The target is a DUF5082 domain-containing protein from Bacillales.

Target sequence: MKIVDELYHNLFLQIPSETLIEMLERIKQQKEQEIEHIKQKINKYQQKKSAEEALYQSMSPLRKFFTGRPASHHQAVEYIVHVKERLKLIEKIKQRITELDHILTTLRTNLSENEIVLSNAVIDELKQLREMEELQE

Starting minibinder sequence: SEEREIILRALLDAAEKYEKVFAGREGMVEQGRRYVRAGRETSSVDELFRLISAMTSEILAAL

Folding the sequences together gives this model.
Amino acid sequence: MKIVDELYHNLFLQIPSETLIEMLERIKQQKEQEIEHIKQKINKYQQKKSAEEALYQSMSPLRKFFTGRPASHHQAVEYIVHVKERLKLIEKIKQRITELDHILTTLRTNLSENEIVLSNAVIDELKQLREMEELQE
Amino acid sequence: SEEREIILRALLDAAEKYEKVFAGREGMVEQGRRYVRAGRETSSVDELFRLISAMTSEILAAL
């Protein structure tokens, strides 16, 4: 299988179709693991905020008065950093997984093809996978 | 008041994501509308963050 880029139709790599399928499946698995790690970070943030709220609510009225709460602007910034931006990242990763699934379906149904055109983004993922595996060896 | 409006916008952002995640599940879409209504009716910043947290937890469970 010849892998060519969509911009200039330059040959990136020539490998067996089965090898390309295995590489793309590994990239997809790494993306799925990234989603789970991001979910865990959001969960940790929510657990921390829940514990902070419970502590504040257990305080005496006098201690609440002198301790205070973080300003709501600060709490809105925390939500944006810890939740909103991470949910956007999950969405982008899911979109990449959908693209990878489409390519995998194409490869599995058209094994007689000797050429496939991939986006630069997918070619970059393949380059990163090859580089990472070379360093681990 | 300005403080509340900033956090209410964060609630509305969370509700937009919630609606996308639960598209096609009529019961969950209605739950999202209930979260938004509760947020618009409360003057409590603490209640607004409680609503955001509940929505976020439900989103994560579905992703």

Every structure here is modeled, and every verdict on binding is a prediction drawn from those models, not a measurement.

L63→Q — predicted call: worse. The binder's terminal leucine rests against target I90 and K94 and makes a backbone hydrogen bond with K39. With glutamine, the model cannot place the binder reliably, which suggests that this patch needs a nonpolar side chain. The starting design remains the incumbent.

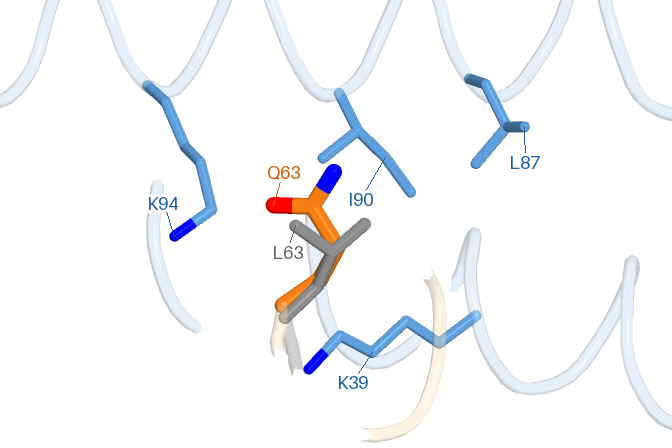
L63→Q, with the old side chain in gray, the new one in orange, and target K39, L87, I90 and K94 in blue. These views use one predicted model apiece and draw its polar contacts as dashes; only those that persist from model to model count as bonds in the text.

The I6→E + K17→R + R25→N variant is a keeper, predicted to bind the target better. In binder helix 1, I6 only grazes target H73 and A76, whereas E6 lies against both and hydrogen-bonds to H73. R17 keeps the salt bridge to target E91 and adds contact with L87. Binder loop position 25 stays off the interface, so the helix mutations are the likelier contributors. All three carry forward.

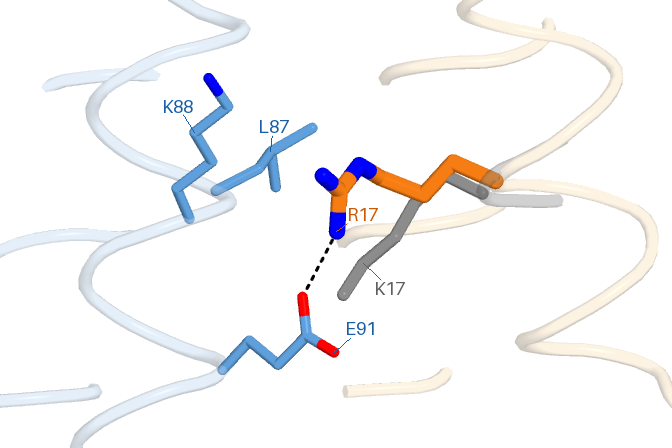
K17→R beside target L87, K88 and E91.

For the binder carrying S57→T, predicted association with the target is on par with the incumbent. Either hydroxyl side chain at this helix 3 position hydrogen-bonds to target Q46. Binder E3 loses its bond to the backbone of target S72, with no evident net cost. Serine stays.

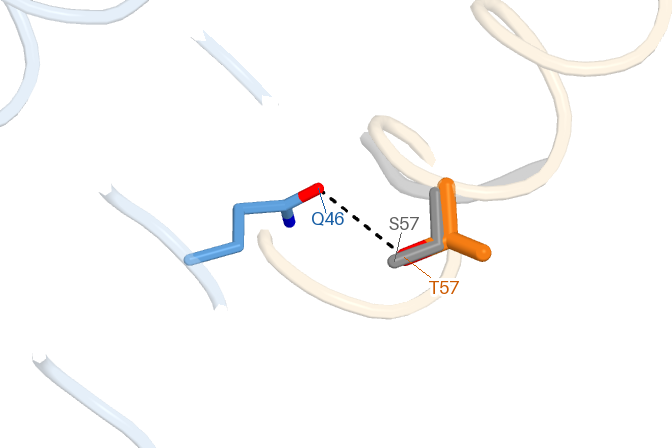
S57→T beside target Q46.

The complex with the binder bearing E3→L + I7→Y + S57→L is predicted to be looser than with the incumbent. The leucines still touch target S72 and Q46, but their side chains cannot hydrogen-bond. Y7 trades target S72 for a hydrogen bond with Q75, while binder F49 loses its Q75 contact. The lost polar bonds and competition for Q75 may both matter.

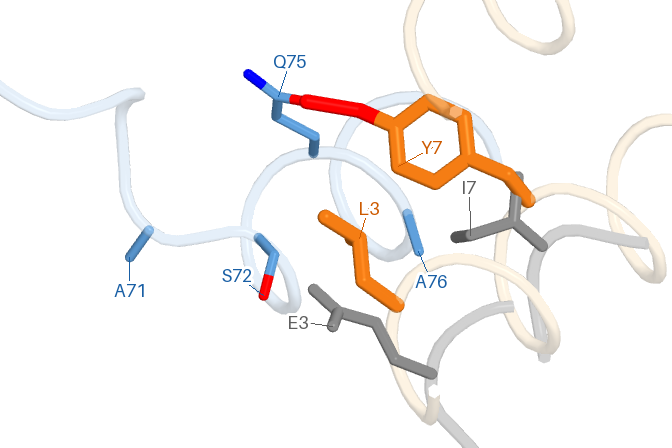
I7→Y and E3→L near target A71, S72, Q75 and A76.

In silico, the F49→W variant's affinity improves greatly over the incumbent. Phenylalanine in binder helix 3 contacts only target Q75; tryptophan spreads across Q75, A76 and Y79 and hydrogen-bonds to Q75. The indole's broad face and NH donor probably suit this partly aromatic, partly polar surface. W49 carries forward.

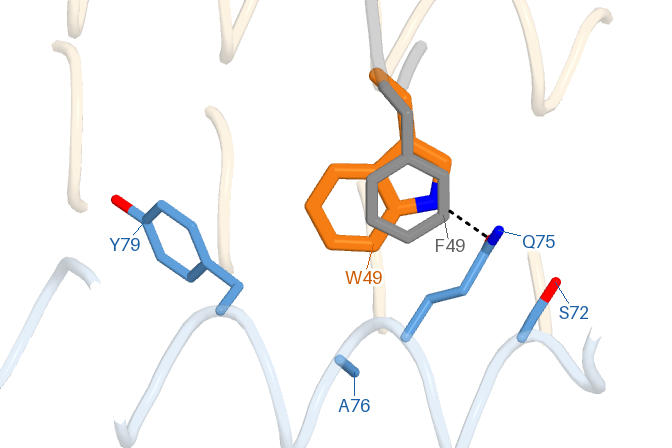
F49→W with target S72, Q75, A76 and Y79.

E6→H + I52→Y — predicted call: far worse. H6 gives up the hold on target H73 and A76, while Y52 reaches target I80 as well as Y79. The binder shifts, and its W49 loses the hydrogen bond to target Q75. Either the missing glutamate or the added bulk in helix 3 could be responsible.

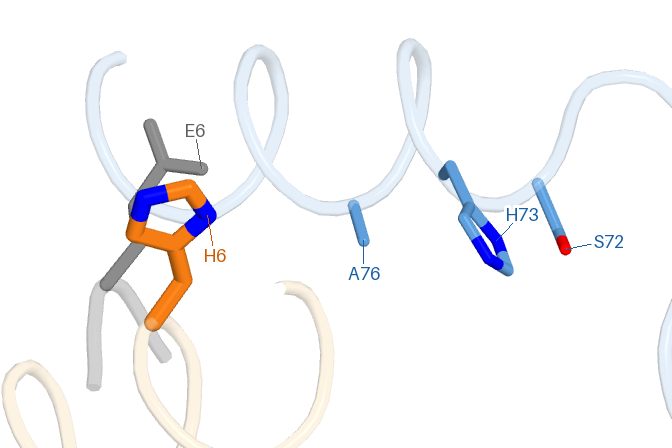
E6→H near target S72, H73 and A76.

The L60→F variant is dropped, as it is predicted to bind far worse. L60, near the end of helix 3, nestles against target K39 and I42. Phenylalanine leaves no dependable bound arrangement. Both residues are hydrophobic, so the ring's size or shape is the likely problem.

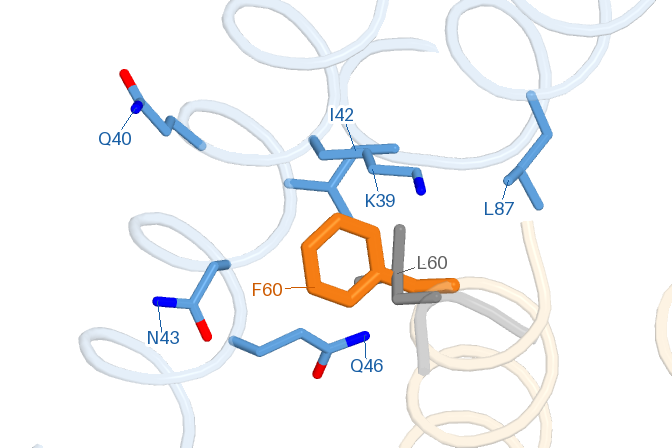
L60→F among target K39, I42, N43, Q46 and L87.

For the binder carrying K20→F, modeled association is disfavored relative to the incumbent. K20 in helix 1 only brushes target E91, and phenylalanine finds no lasting partner. The contacts explain little, though losing a positive charge near E91 may count.

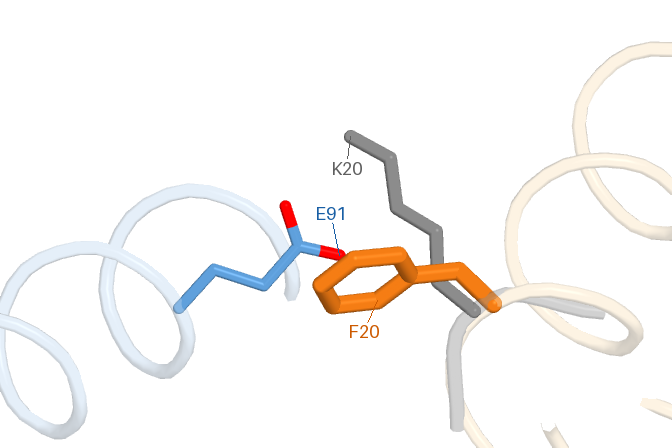
K20→F near target E91.

The complex with the binder bearing E3→D + R17→F + L63→E is expected to be much looser than with the incumbent. The shorter D3 loses the hydrogen bond to target S72. F17 touches target L87 and E91 but has no positive charge to offer. E63 gains a salt bridge to target K94, yet abandons I90 and sits near the like-charged E91. Any of these costs might outweigh the new bridge.

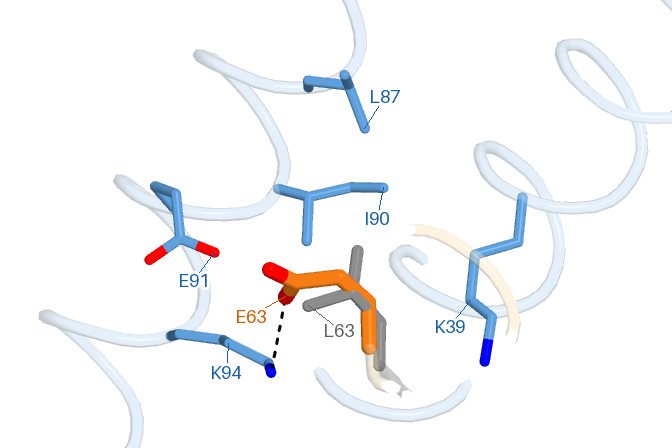
L63→E with target K39, I90, E91 and K94.

In silico, the E6→W + A10→E + L60→Y variant's affinity falls far below the incumbent's. W6 covers target A76 and I80 but loses the H73 hydrogen bond. E10 exchanges target Y79 for a salt bridge with K84, which binder D13 no longer lies against. Y60 leaves target K39 and hydrogen-bonds to N43. The new contacts appear to be poor substitutes, though no single mutation can be blamed.

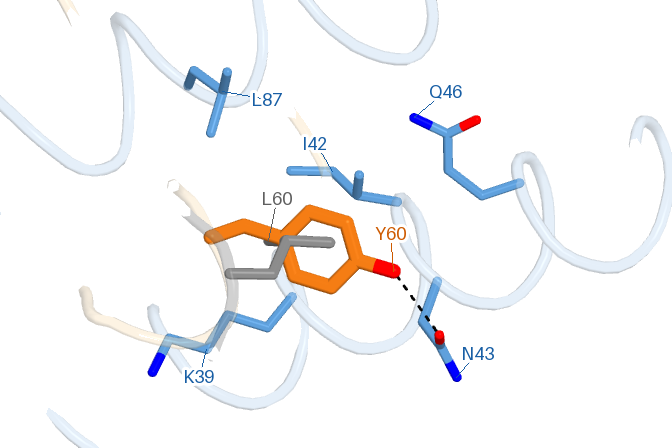
L60→Y beside target K39, I42, N43 and Q46.

D13→W + W49→Y + L60→Y — predicted call: far worse. The mutations replace the salt-bridge partner of target K84, the indole spanning target Q75, A76 and Y79, and the leucine against target K39 and I42. No convincing complex emerges, so their effects cannot be separated.

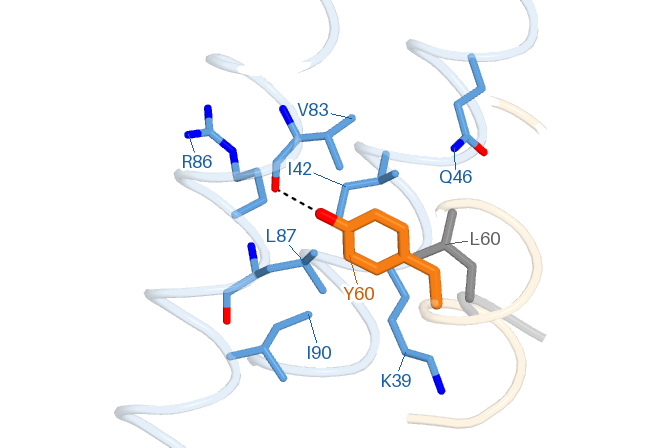
L60→Y among target K39, I42, V83, L87 and I90.

The E6→R variant is dropped, with weaker predicted binding. Arginine keeps contact with target A76 but loses H73, hydrogen bond included. Made alone, this mutation suggests that a carboxylate at binder position 6 suits the histidine in a way that another long, charged side chain does not.

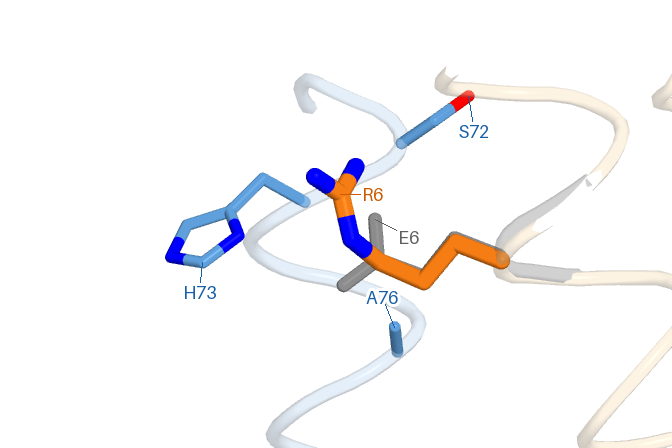
E6→R beside target S72, H73 and A76.

For the binder carrying I7→L, computed association is less favorable than with the incumbent. Isoleucine touches target S72, while leucine meets Q75 and A76 instead. Binder E6 and W49 both lose A76, and W49 also loses its Q75 hydrogen bond. Even an isomeric swap seems able to crowd useful neighbors.

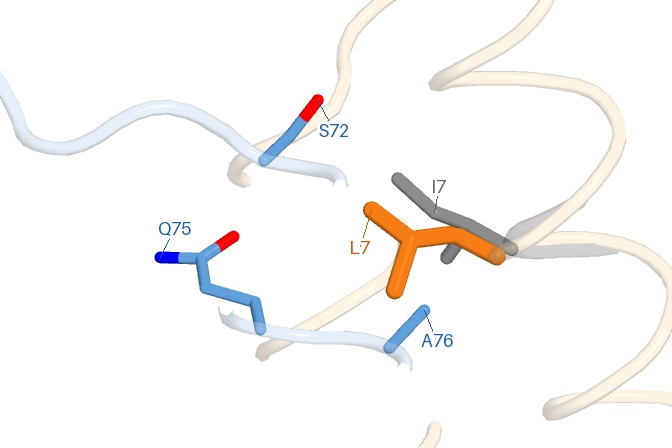
I7→L with target S72, Q75 and A76.

The complex with the binder bearing K20→M + L60→E is predicted to be much looser than with the incumbent. The model settles on no reliable docking. Plausibly, glutamate is a poor match for target I42 despite the nearby K39, and methionine also removes a positive charge near target E91.

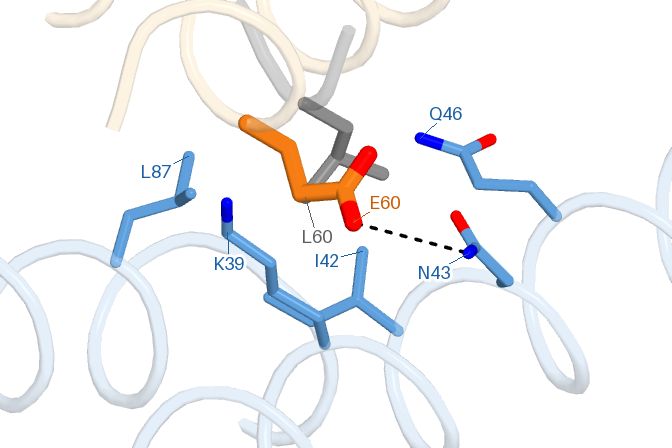
L60→E among target K39, I42, N43, Q46 and L87.

In silico, the R17→A + M28→L variant's affinity declines relative to the incumbent. Alanine hardly reaches target L87, and binder E6 and T56 lose contact with target A76 and V83, respectively. Position 28 in binder helix 2 has no regular target partner either way, making the loss of arginine the likelier cause.

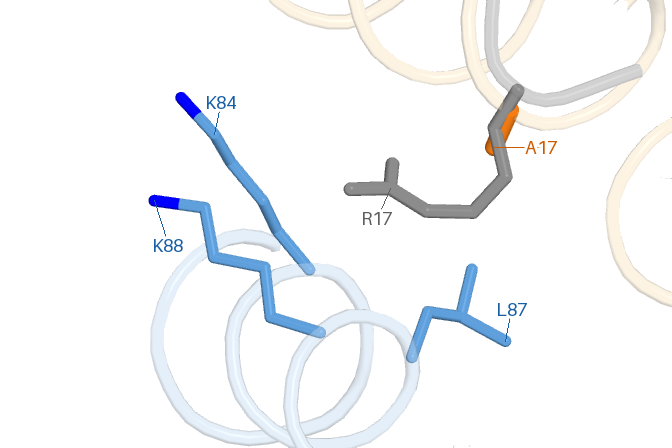
R17→A near target K84, L87 and K88.

S53→A — predicted call: no real difference. Serine in helix 3 only skims target Q46, and alanine meets it through a backbone hydrogen bond. The hydroxyl appears dispensable, but the incumbent keeps S53.

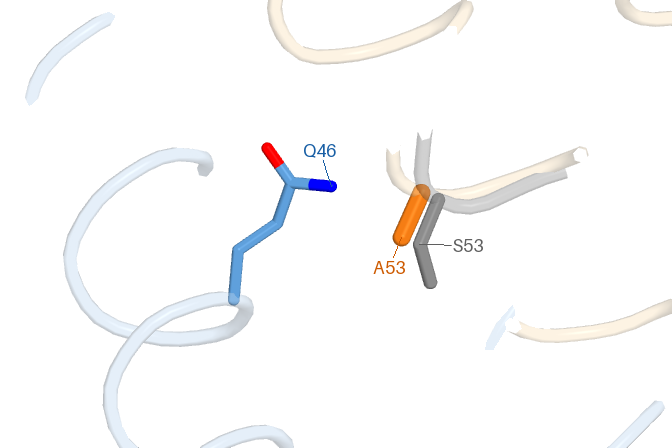
S53→A beside target Q46.

The E6→H + D13→I variant is dropped, with far weaker binding expected. H6 loses the hydrogen bond to target H73. I13 lies against target I80 and K84 but cannot form aspartate's salt bridge. Binder A10, R17 and W49 each lose a contact too, and gains elsewhere apparently fail to compensate.

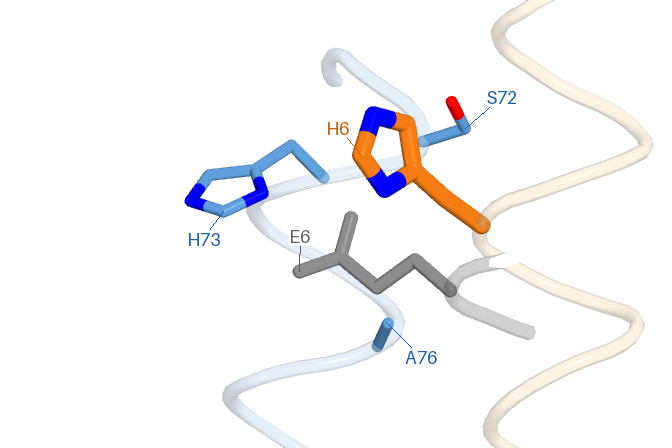
E6→H with target S72, H73 and A76.

For the binder carrying I52→T, predicted association is disfavored relative to the incumbent. Both residues touch target Y79, so the contacts alone do not explain it. The smaller, more polar threonine may cover the ring less well.

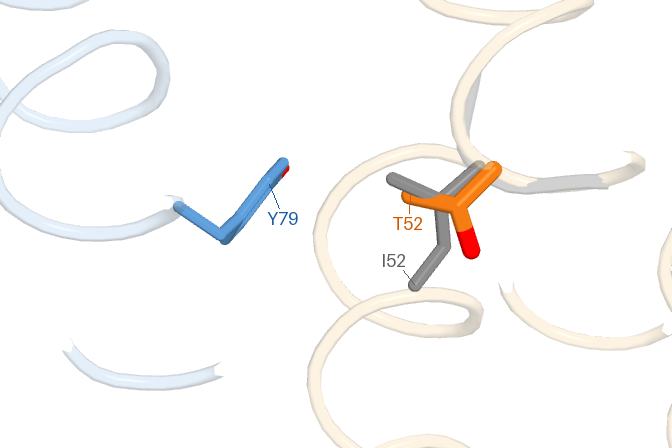
I52→T beside target Y79.

The complex with the binder bearing A10→L + K20→R is predicted to be tighter than with the incumbent. A10 reaches only target Y79, whereas L10 spans A76, Y79 and I80. R20 forms a salt bridge with target E91, which binder R17 now also lies against. Binder E6 sits less snugly on target H73 but keeps its hydrogen bond. Added hydrophobic burial and charge pairing may both help, and both mutations carry forward.

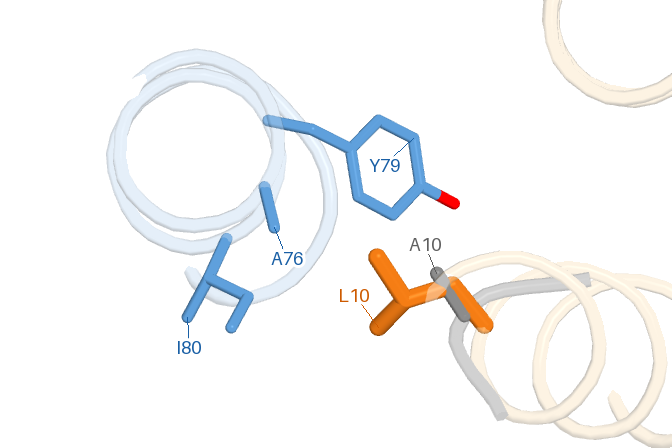
A10→L with target A76, Y79 and I80.

The best design overall carries I6→E + A10→L + K17→R + K20→R + R25→N + F49→W. Its interface is confidently modeled, and it is predicted to bind far better than the starting design.

Final sequence: SEEREEILRLLLDAAERYERVFAGNEGMVEQGRRYVRAGRETSSVDELWRLISAMTSEILAAL

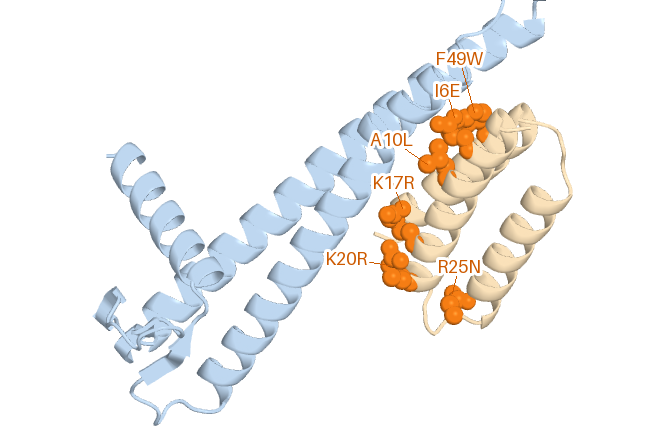
The whole final complex, with the target in pale blue, the binder in pale orange, and side chains that differ from the start as orange spheres.

Against this target, the predictions favor a hydrophobic center supplied by binder helices 1 and 3: tryptophan at 49, leucine at 10 and isoleucine at 52, together covering target A76, Y79 and I80. W49, which also hydrogen-bonds to target Q75, is the only gain traced to a single mutation. At the binder's C-terminal end, they favor leucines at 60 and 63, facing target I42 and I90.

Around that center, the favored binder residues are polar partners: E6 for target H73, D13 for target K84, and arginines at 17 and 20 for target E91. Near target Q46, binder position 53 accepts serine or alanine, and 57 serine or threonine.

The predictions argue against phenylalanine at binder position 20 or 60, polar replacements at 52 or 63, arginine at 6 and leucine at 7. Designs with tyrosine or glutamate at 60, histidine or tryptophan at 6, or a hydrophobic residue at 13 also fare badly in the models, though each carries other mutations too.